A tyrosine on a loop, close to a helix bearing acidic side chains, marks this site on a transposase from Limosilactobacillus fermentum. The binder is an antibody Fv. Every structure and binding outcome described here is computed, not measured.

Target sequence: RFHIVSMLTQAFNQVRVAVMKQFDPNTREYRALKNSWRLYLLKSTSLNYTKEYYDRHLRQKVTMAERVGIGLDLDPQLAAGYELLQGAMTAL

Starting Fv: VH: EVQLQQSGAELVRPGALVKLSCKASGFANVIHAIHWVKQRPEQGLEWIGRIIPIVGVTIYDPKFQGKASITADTSSNTAYLQLSSLTSEDTAVYYCARVRFLLGPGTLDYWGQGTSVTVSS VL: DIQMTQSPASLSVSVGETVTITCRASENIDDYLAWYQQKQGKSPQLLVYAASNLADGVPSRFSGSGSGTQYSLKINSLQSEDFGNYYCQHGYDLSPLTFGGGTKLEIK

Predicted starting complex, target first:
């Protein structure tokens, strides 16, 4: 049970880092995947969908959900990995 | 990629109720909102409202309060638009759309094909 | 609610001309403005996001500009495929979105 979530977490992080490295470190795309990466590992129901904060790395106001969504929009395999991880966390 | 498939055309009578569907496929992400947009014949676009399916939170344009009800079923990746007490003013094409947060909040980059609703006496 | 005032409501122009469509917001929207093109019988398609960025596949003859409450879409050297309807739109996901009234671009 926990082995499946741990495996999907590790796989997701490998994809996230691989996608991140395709971007220049001085871009918001890179920072979206590098900074606050733990947000991608939370259950999606634990994200805040209504409270905005200023994200200094992206230089914009976001909710936690939007912050995750920005990163997931960068790559289809990353988004698919997120959905698999979310499914496993919800089932357990 | 992301595709939004809408339900088929509806021909309905005044006073009736209709429920339209919008199914997301591909790498659909439930953290993204589904928006609904109305377009009457030869008229502009009117935003109706949106839902965030995973938490069920909705926002409506005040003009559609009481007319429209937006719901979602996260297990099927489907959002619904219910229109009640139909009149000729509800004759329109109804689109669903999804944001792409990378392009900015509220940016509707994915659109369904539209559903035609005709209200006739 | 933020009101979007789009002008002109229609234009009748020839291929090769340059047109400008404007959009005014009732309050500052911090460049959170999109432009859409809608061709006859089709869904709207994103042209410009964040006021000035072209969406993928949009020809460079399109450009968006503006800030604060005043925004413009410019189409240089109009092509026959550019005729149709154009809409501006503001919004965050947390607040009601608003479309401008639209601009019908017709061949003269």
């Amino acid at each position: 049970r926990f082995h499946i979530v741990s495996m999907l977490t590790q796989a997701f992080n490998q994809v996230r880092v691989a996608v991140m490295k395709q971007f220049d470190p001085n871009t918001r795309e890179y920072r979206a995947l590098k900074n606050s990466w733990r947000l991608y590992l939370l259950k999606s129901t634990s994200l805040n969908y209504t409270k905005e904060y200023y994200d200094r790395h992206l230089r914009q106001k976001v909710t936690m959900a939007e912050r995750v969504g920005i990163g997931l929009d960068l790559d289809p395999q990353l988004a698919a990995g997120y959905e698999l991880l979310q499914g496993a966390m919800t089932a357990l | 990629e992301v595709q939004l498939q809408q339900s088929g055309a509806e021909l309905v009578r005044p006073g009736a109720l209709v429920k339209l569907s919008c199914k997301a496929s591909g790498f659909a992400n439930v953290i993204h909102a589904i928006h609904w947009v109305k377009q009457r014949p030869e008229q502009g676009l009117e935003w109706i409202g949106r839902i965030i399916p995973i938490v069920g939170v909705t926002i409506y344009d005040p003009k559609f309060q009481g007319k429209a009800s937006i719901t979602a079923d996260t297990s099927s990746n489907t959002a619904y638009l219910q229109l009640s007490s139909l009149t000729s003013e509800d004759t329109a094409v109804y689109y669903c759309a999804r944001v792409r947060f990378l392009l900015g909040p509220g940016t509707l980059d994915y659109w369904g094909q539209g559903t035609s609703v005709t209200v006739s006496s | 609610d933020i009101q979007m005032t789009q002008s002109p409501a229609s234009l009748s122009v020839s291929v090769g001309e340059t047109v400008t469509i404007t959009c005014r917001a009732s309050e500052n929207i911090d460049d959170y403005l999109a432009w859409y093109q809608q061709k006859q019988g089709k869904s709207p398609q994103l042209l410009v996001y964040a006021a000035s960025n072209l969406a993928d596949g949009v020809p460079s003859r399109f450009s968006g500009s503006g800030s604060g409450t005043q925004y413009s879409l410019k189409i240089n050297s109009l092509q026959s495929e550019d005729f149709g309807n154009y809409y501006c739109q503001h919004g965050y996901d947390l607040s009601p979105l608003t479309f401008g009234g639209g601009t019908k671009l017709e061949i003269k």

Heavy and light chain residues carry the prefixes H: and L:, target residues carry none, and numbering is sequential along each chain. Initially, CDR-H1 and CDR-H2 gather around Y49, CDR-H3 lies along the helix from E66 to D73, and CDR-L3 reaches E52. Each variant is compared with the template, the best design so far.

We begin with L:Y32L/L:L94Y. L:Y32 grazes Q60, and L:L94 rests against T50, E52 and T63. Swap these in and the binder is predicted to bind much like the template, which stays. L:L32 meets Q60 and L:Y94 hydrogen-bonds to E52 and E66, but H:I54 leaves Y49, so gains and losses may cancel.

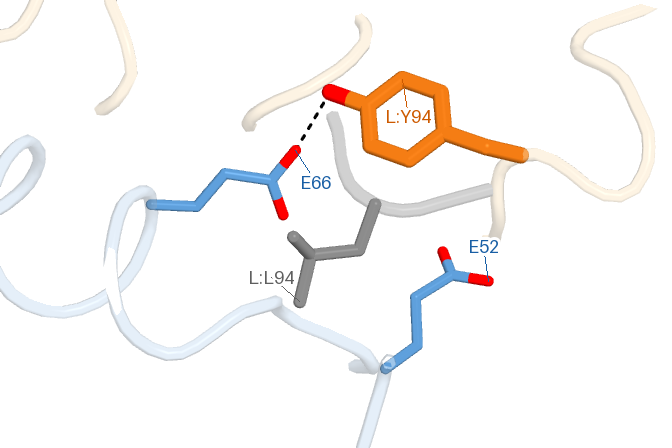
L:L94Y near E52 and E66, with the old binder laid onto the new pose, the old side chain gray, the new one orange and target residues blue. In every panel, a dashed line is a polar contact in that particular model; a bond that most other predictions lack is treated as absent in the text.

In H:I54L/H:V55Y/H:R100Y/H:L102H, the first two original residues touch Y49 and the other two touch D73. This variant is predicted to be a far weaker binder. It has no reliable modelled pose, so no single mutation can be blamed.

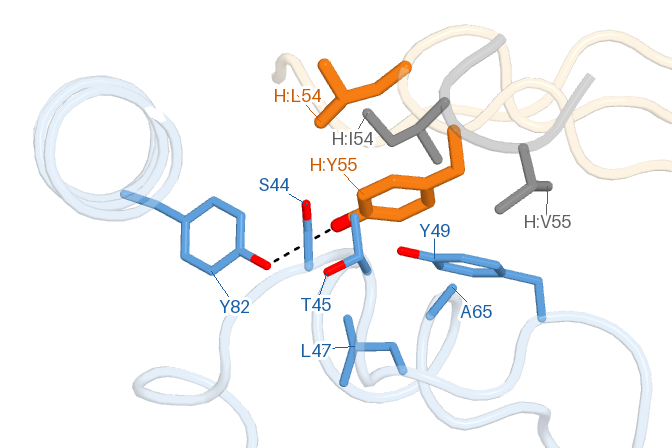
H:V55Y and H:I54L with S44, T45, L47 and Y49.

H:F101I replaces a CDR-H3 ring that lies against E66, G69 and I70 while its backbone bonds to D73. Relative to the template, predicted association is essentially unaltered, and the mutation is not kept. Isoleucine still touches E66 and I70, and its backbone bonds to Q60, suggesting that the ring is dispensable.

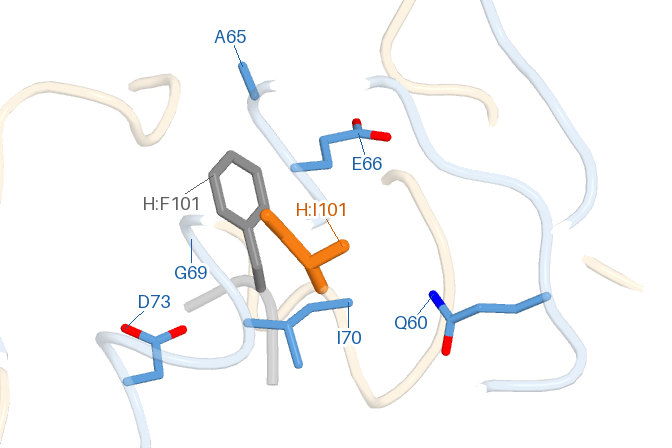
H:F101I with Q60, E66, G69, I70 and D73.

Next comes H:A28T/H:V57N/L:Y92T/L:D93S. H:A28 skims E83 and L:Y92 skims E52, while the other two make no lasting contact. With these mutations, the modelled complex seems far more tightly bound and becomes the template. L:S93 hydrogen-bonds to E66, and the other three touch little or nothing. Trading a negative charge for a hydroxyl beside glutamates plausibly helps, though its share is not isolated.

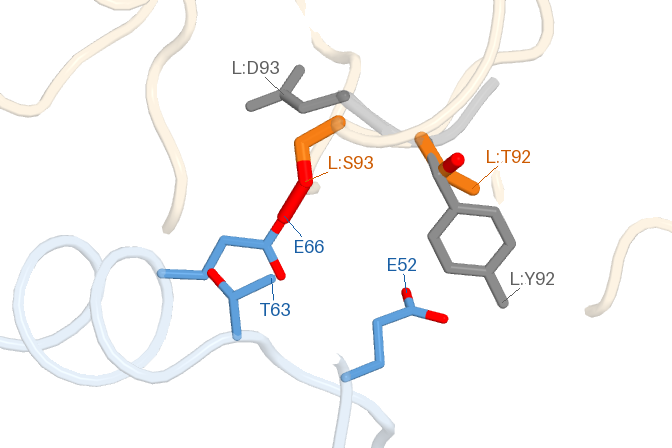
L:D93S and L:Y92T with E52, T63 and E66.

H:V55D alters a CDR-H2 valine that leans on Y49. It leaves the predicted hold on the target much looser. The aspartate loses that contact, probably because a carboxylate prefers water to an aromatic ring.

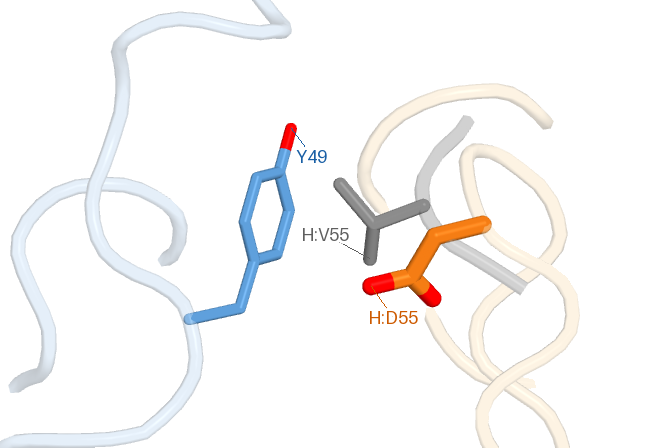
H:V55D with Y49.

H:F27M changes a CDR-H1 ring that, in this template, touches A80. The mutation is a predicted loss for binding. Methionine finds no stable partner, and the H:H32 bond to D73 disappears. The rigid ring may help position the loop.

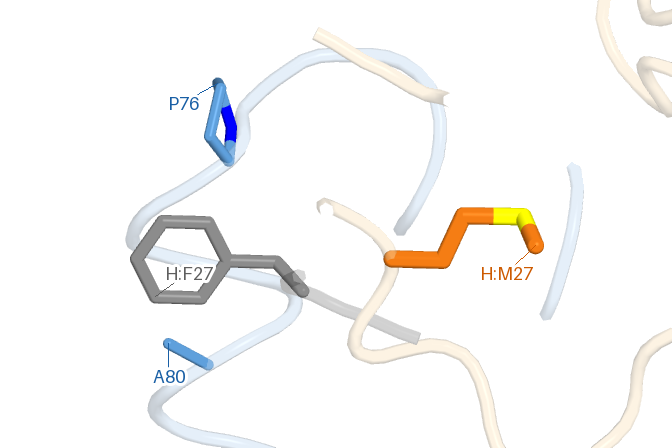
H:F27M with P76 and A80.

H:I52V trims another neighbor of Y49 by one carbon. Make this swap and the binder is expected to end up weaker. Valine still touches Y49, so the contacts offer no clear explanation, though a less snug fit is possible.

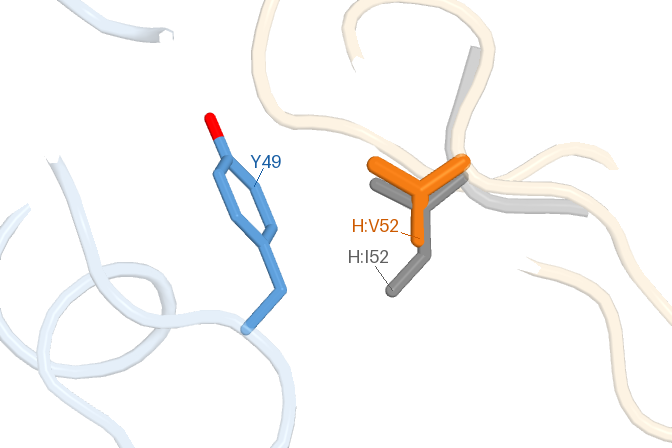
H:I52V with Y49.

H:I31F enlarges a side chain that sits against Y49 and V68. The variant is predicted to bind more weakly than the template. Phenylalanine reaches further, to residues including L47, L72 and Y82, but H:I54 leaves T45 and H:F101 loses its backbone bond to D73. The extra bulk may displace the neighboring loops.

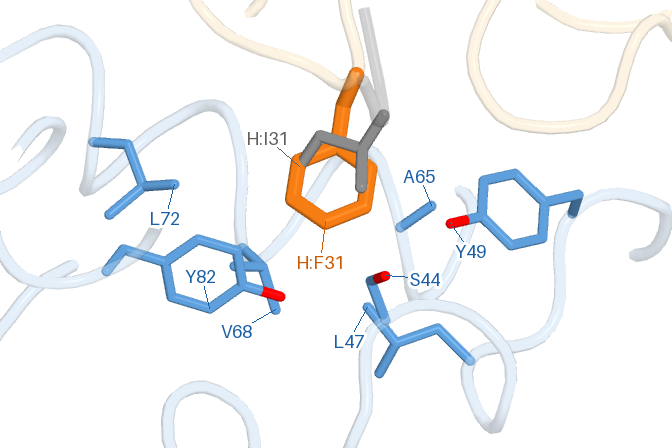
H:I31F with L47, Y49, V68, L72 and Y82.

H:N29I removes a CDR-H1 amide that hydrogen-bonds to E83 and the backbone of A79. Relative to the template, it greatly weakens the computed association. Isoleucine makes no lasting contact, and H:H32 also lets go of D73. A nonpolar side chain cannot replace the amide's bonds, which likely matters here.

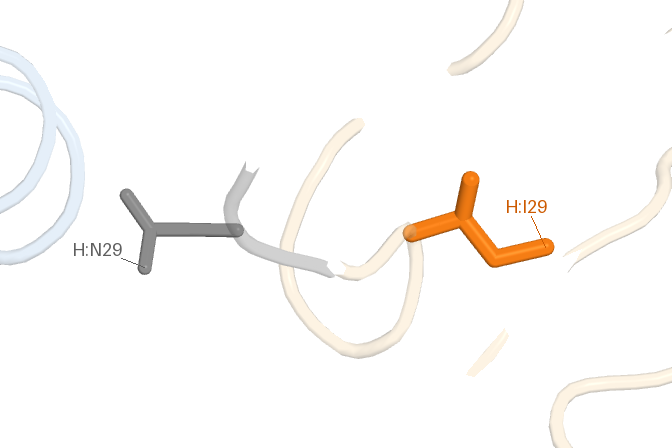
H:N29I, with the old binder laid onto the new pose and no target residue near enough to draw.

H:F27Y/H:I31T/H:R100H/H:L102D changes residues that touch A80 (H:F27), Y49 and V68 (H:I31), and D73 (H:R100 and H:L102). The complex is predicted to be far more loosely bound. No trustworthy pose emerges, leaving the cause open, although nonpolar surface is lost in both loops.

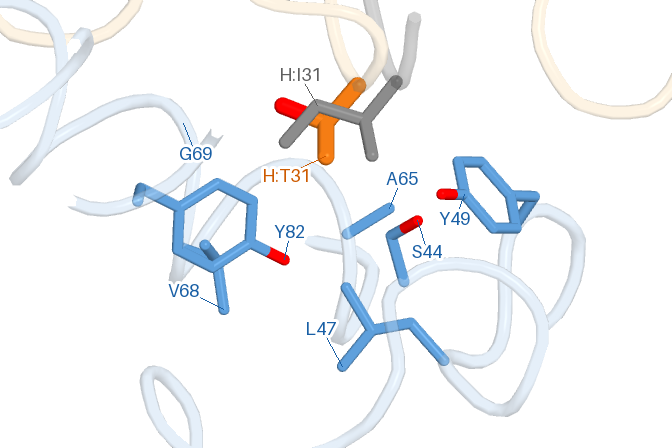
H:I31T with Y49, A65, V68 and Y82.

H:I54E puts a charge in place of an isoleucine touching T45 and Y49. It leaves the predicted hold tighter and joins the template. Glutamate hydrogen-bonds to S44, and H:N29 gains bonds to D73 and the G69 backbone, although H:I31 slips from Y49 and V68. Unlike H:55, this position apparently offers a carboxylate a polar partner.

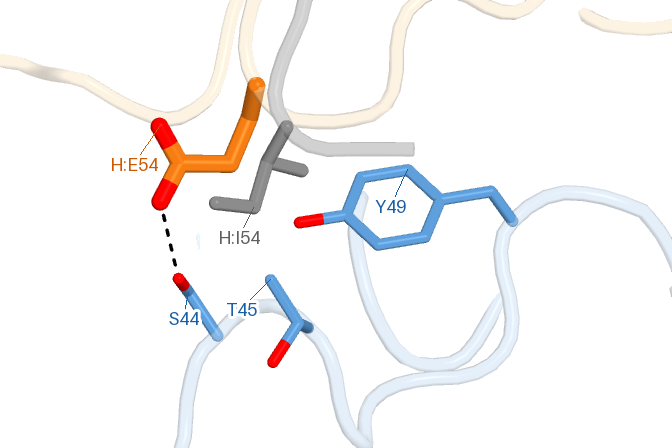
H:I54E with S44, T45 and Y49.

In H:I52P/H:R100S/H:P105Y/L:S93L, H:I52 touches Y49, H:R100 touches D73, H:P105 brushes Q60 and E66, and L:S93 bonds to E66. The combination is a large predicted loss for binding, with no dependable pose. Moving prolines may reshape the loops, and leucine lacks the serine hydroxyl, but these effects cannot be separated.

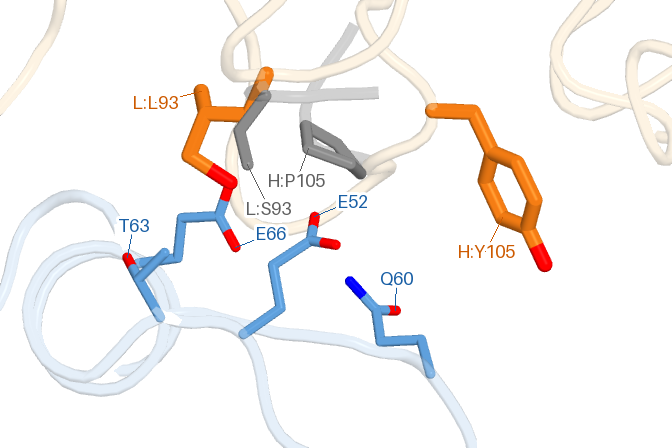
L:S93L and H:P105Y with E52, Q60, T63 and E66.

H:V30G/H:F101D replaces a valine against Y82 and E83 and the ring against E66 and G69. Swap in this pair and the binder is predicted to end up stronger, so it becomes the template. Glycine makes no lasting contact. H:D101 touches E66 and I70, its backbone bonds to Q60, and H:H32 settles against G69. Since the aspartate sits near the like-charged E66, the benefit may come from loop rearrangement, and neither mutation can claim it alone.

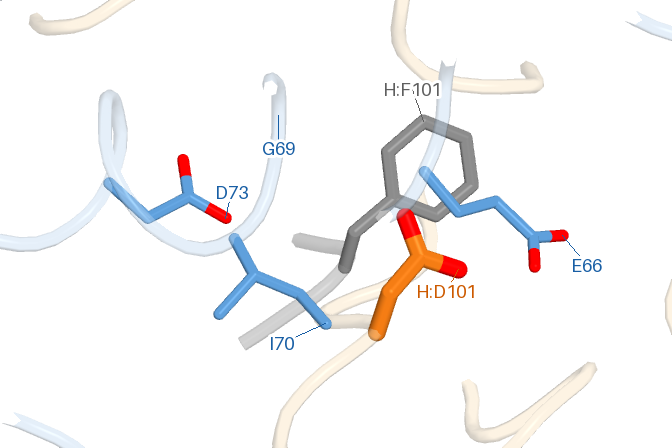
H:F101D with E66, G69, I70 and D73.

Now consider H:N29H/H:E54L/H:R98N/L:S93H. In this template H:N29 touches E83, H:E54 bonds to S44, H:R98 forms a salt bridge with D73, and L:S93 bonds to E52 and E66. The variant is predicted to be a much weaker binder. Both histidines make contacts, but the S44 bond and the salt bridge vanish, and H:H32 leaves G69. Those losses may outweigh the added surface.

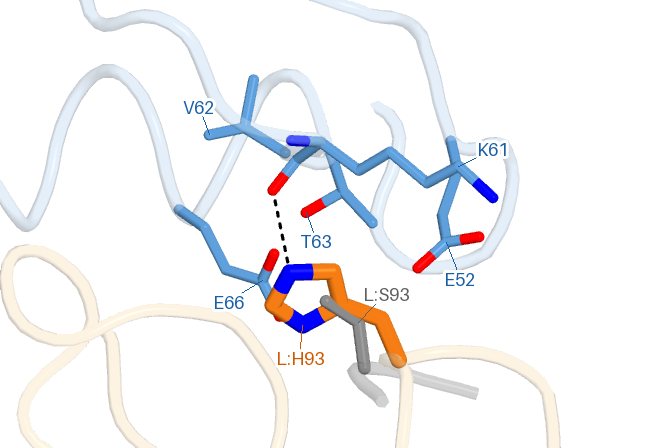
L:S93H with E52, V62, T63 and E66.

H:L102D changes a CDR-H3 leucine that now lies against R28, E29 and I70, with its backbone bonded to R28. Relative to the template, it sharply weakens the predicted association, and no pose is reliable. Despite the nearby arginine, aspartate probably suits I70 and E29 poorly.

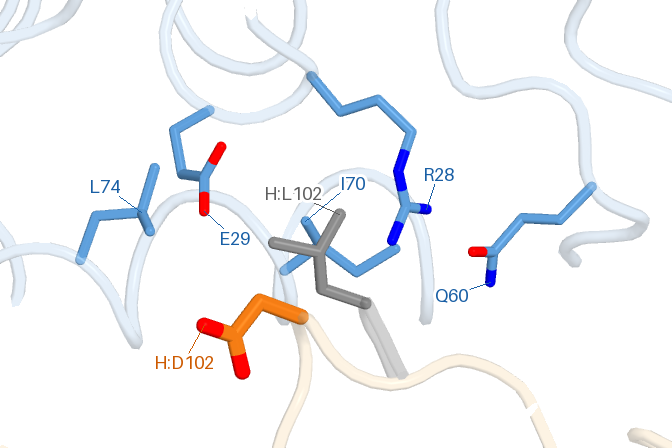
H:L102D, laid onto the earlier design's pose, with R28, E29 and I70.

L:T92Y restores the original tyrosine where threonine only brushes E52. With it, the modelled complex seems more loosely bound. L:Y92 gains a backbone bond to K61, but L:S93 loses side-chain bonds to E52 and E66. A small residue here may let the neighboring serine sit well.

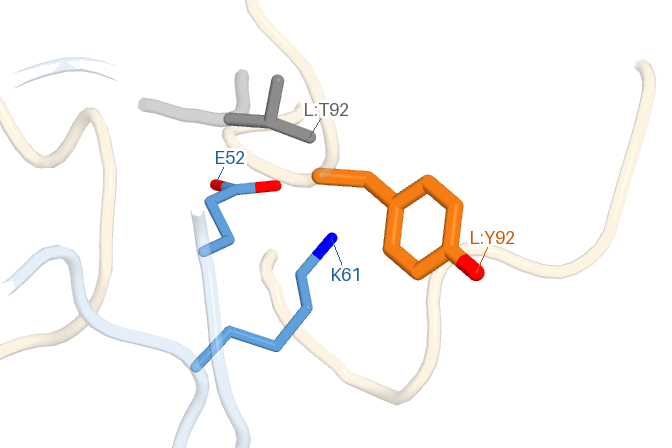
L:T92Y with E52 and K61.

The best design therefore carries H:A28T/H:V30G/H:I54E/H:V57N/H:F101D/L:Y92T/L:D93S. It has a confidently modelled interface and is predicted to bind far better than the starting Fv.

Final Fv: VH: EVQLQQSGAELVRPGALVKLSCKASGFTNGIHAIHWVKQRPEQGLEWIGRIIPEVGNTIYDPKFQGKASITADTSSNTAYLQLSSLTSEDTAVYYCARVRDLLGPGTLDYWGQGTSVTVSS VL: DIQMTQSPASLSVSVGETVTITCRASENIDDYLAWYQQKQGKSPQLLVYAASNLADGVPSRFSGSGSGTQYSLKINSLQSEDFGNYYCQHGTSLSPLTFGGGTKLEIK

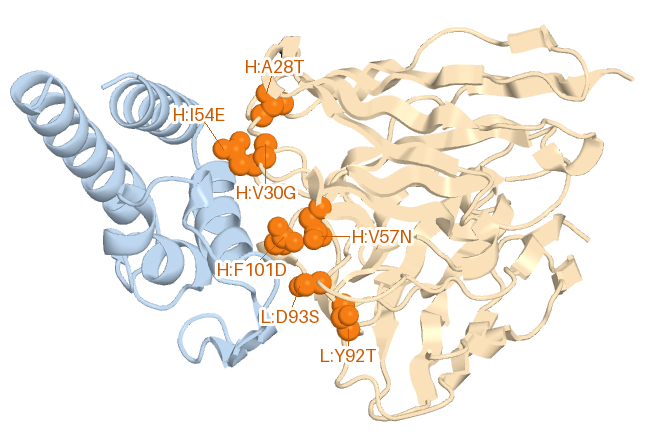
The final complex, with the target pale blue, the binder pale orange and side chains that differ from the start as orange spheres.

The predictions favor medium-sized aliphatic side chains around Y49, namely isoleucine at H:31 and H:52 and valine at H:55, with glutamate at H:54 reaching S44. They favor keeping phenylalanine at H:27, asparagine at H:29 near E83, and leucine at H:102 against I70. In the final model, H:R98 and H:H32 answer the charge of D73, while serine at L:93, beside a small L:92, bonds to E52 and E66. H:101 tolerates varied chemistry. The predictions disfavor aspartate at H:55 or H:102, a nonpolar H:29, a shorter H:52, and aromatic bulk at H:31 or L:92, even where it adds contacts.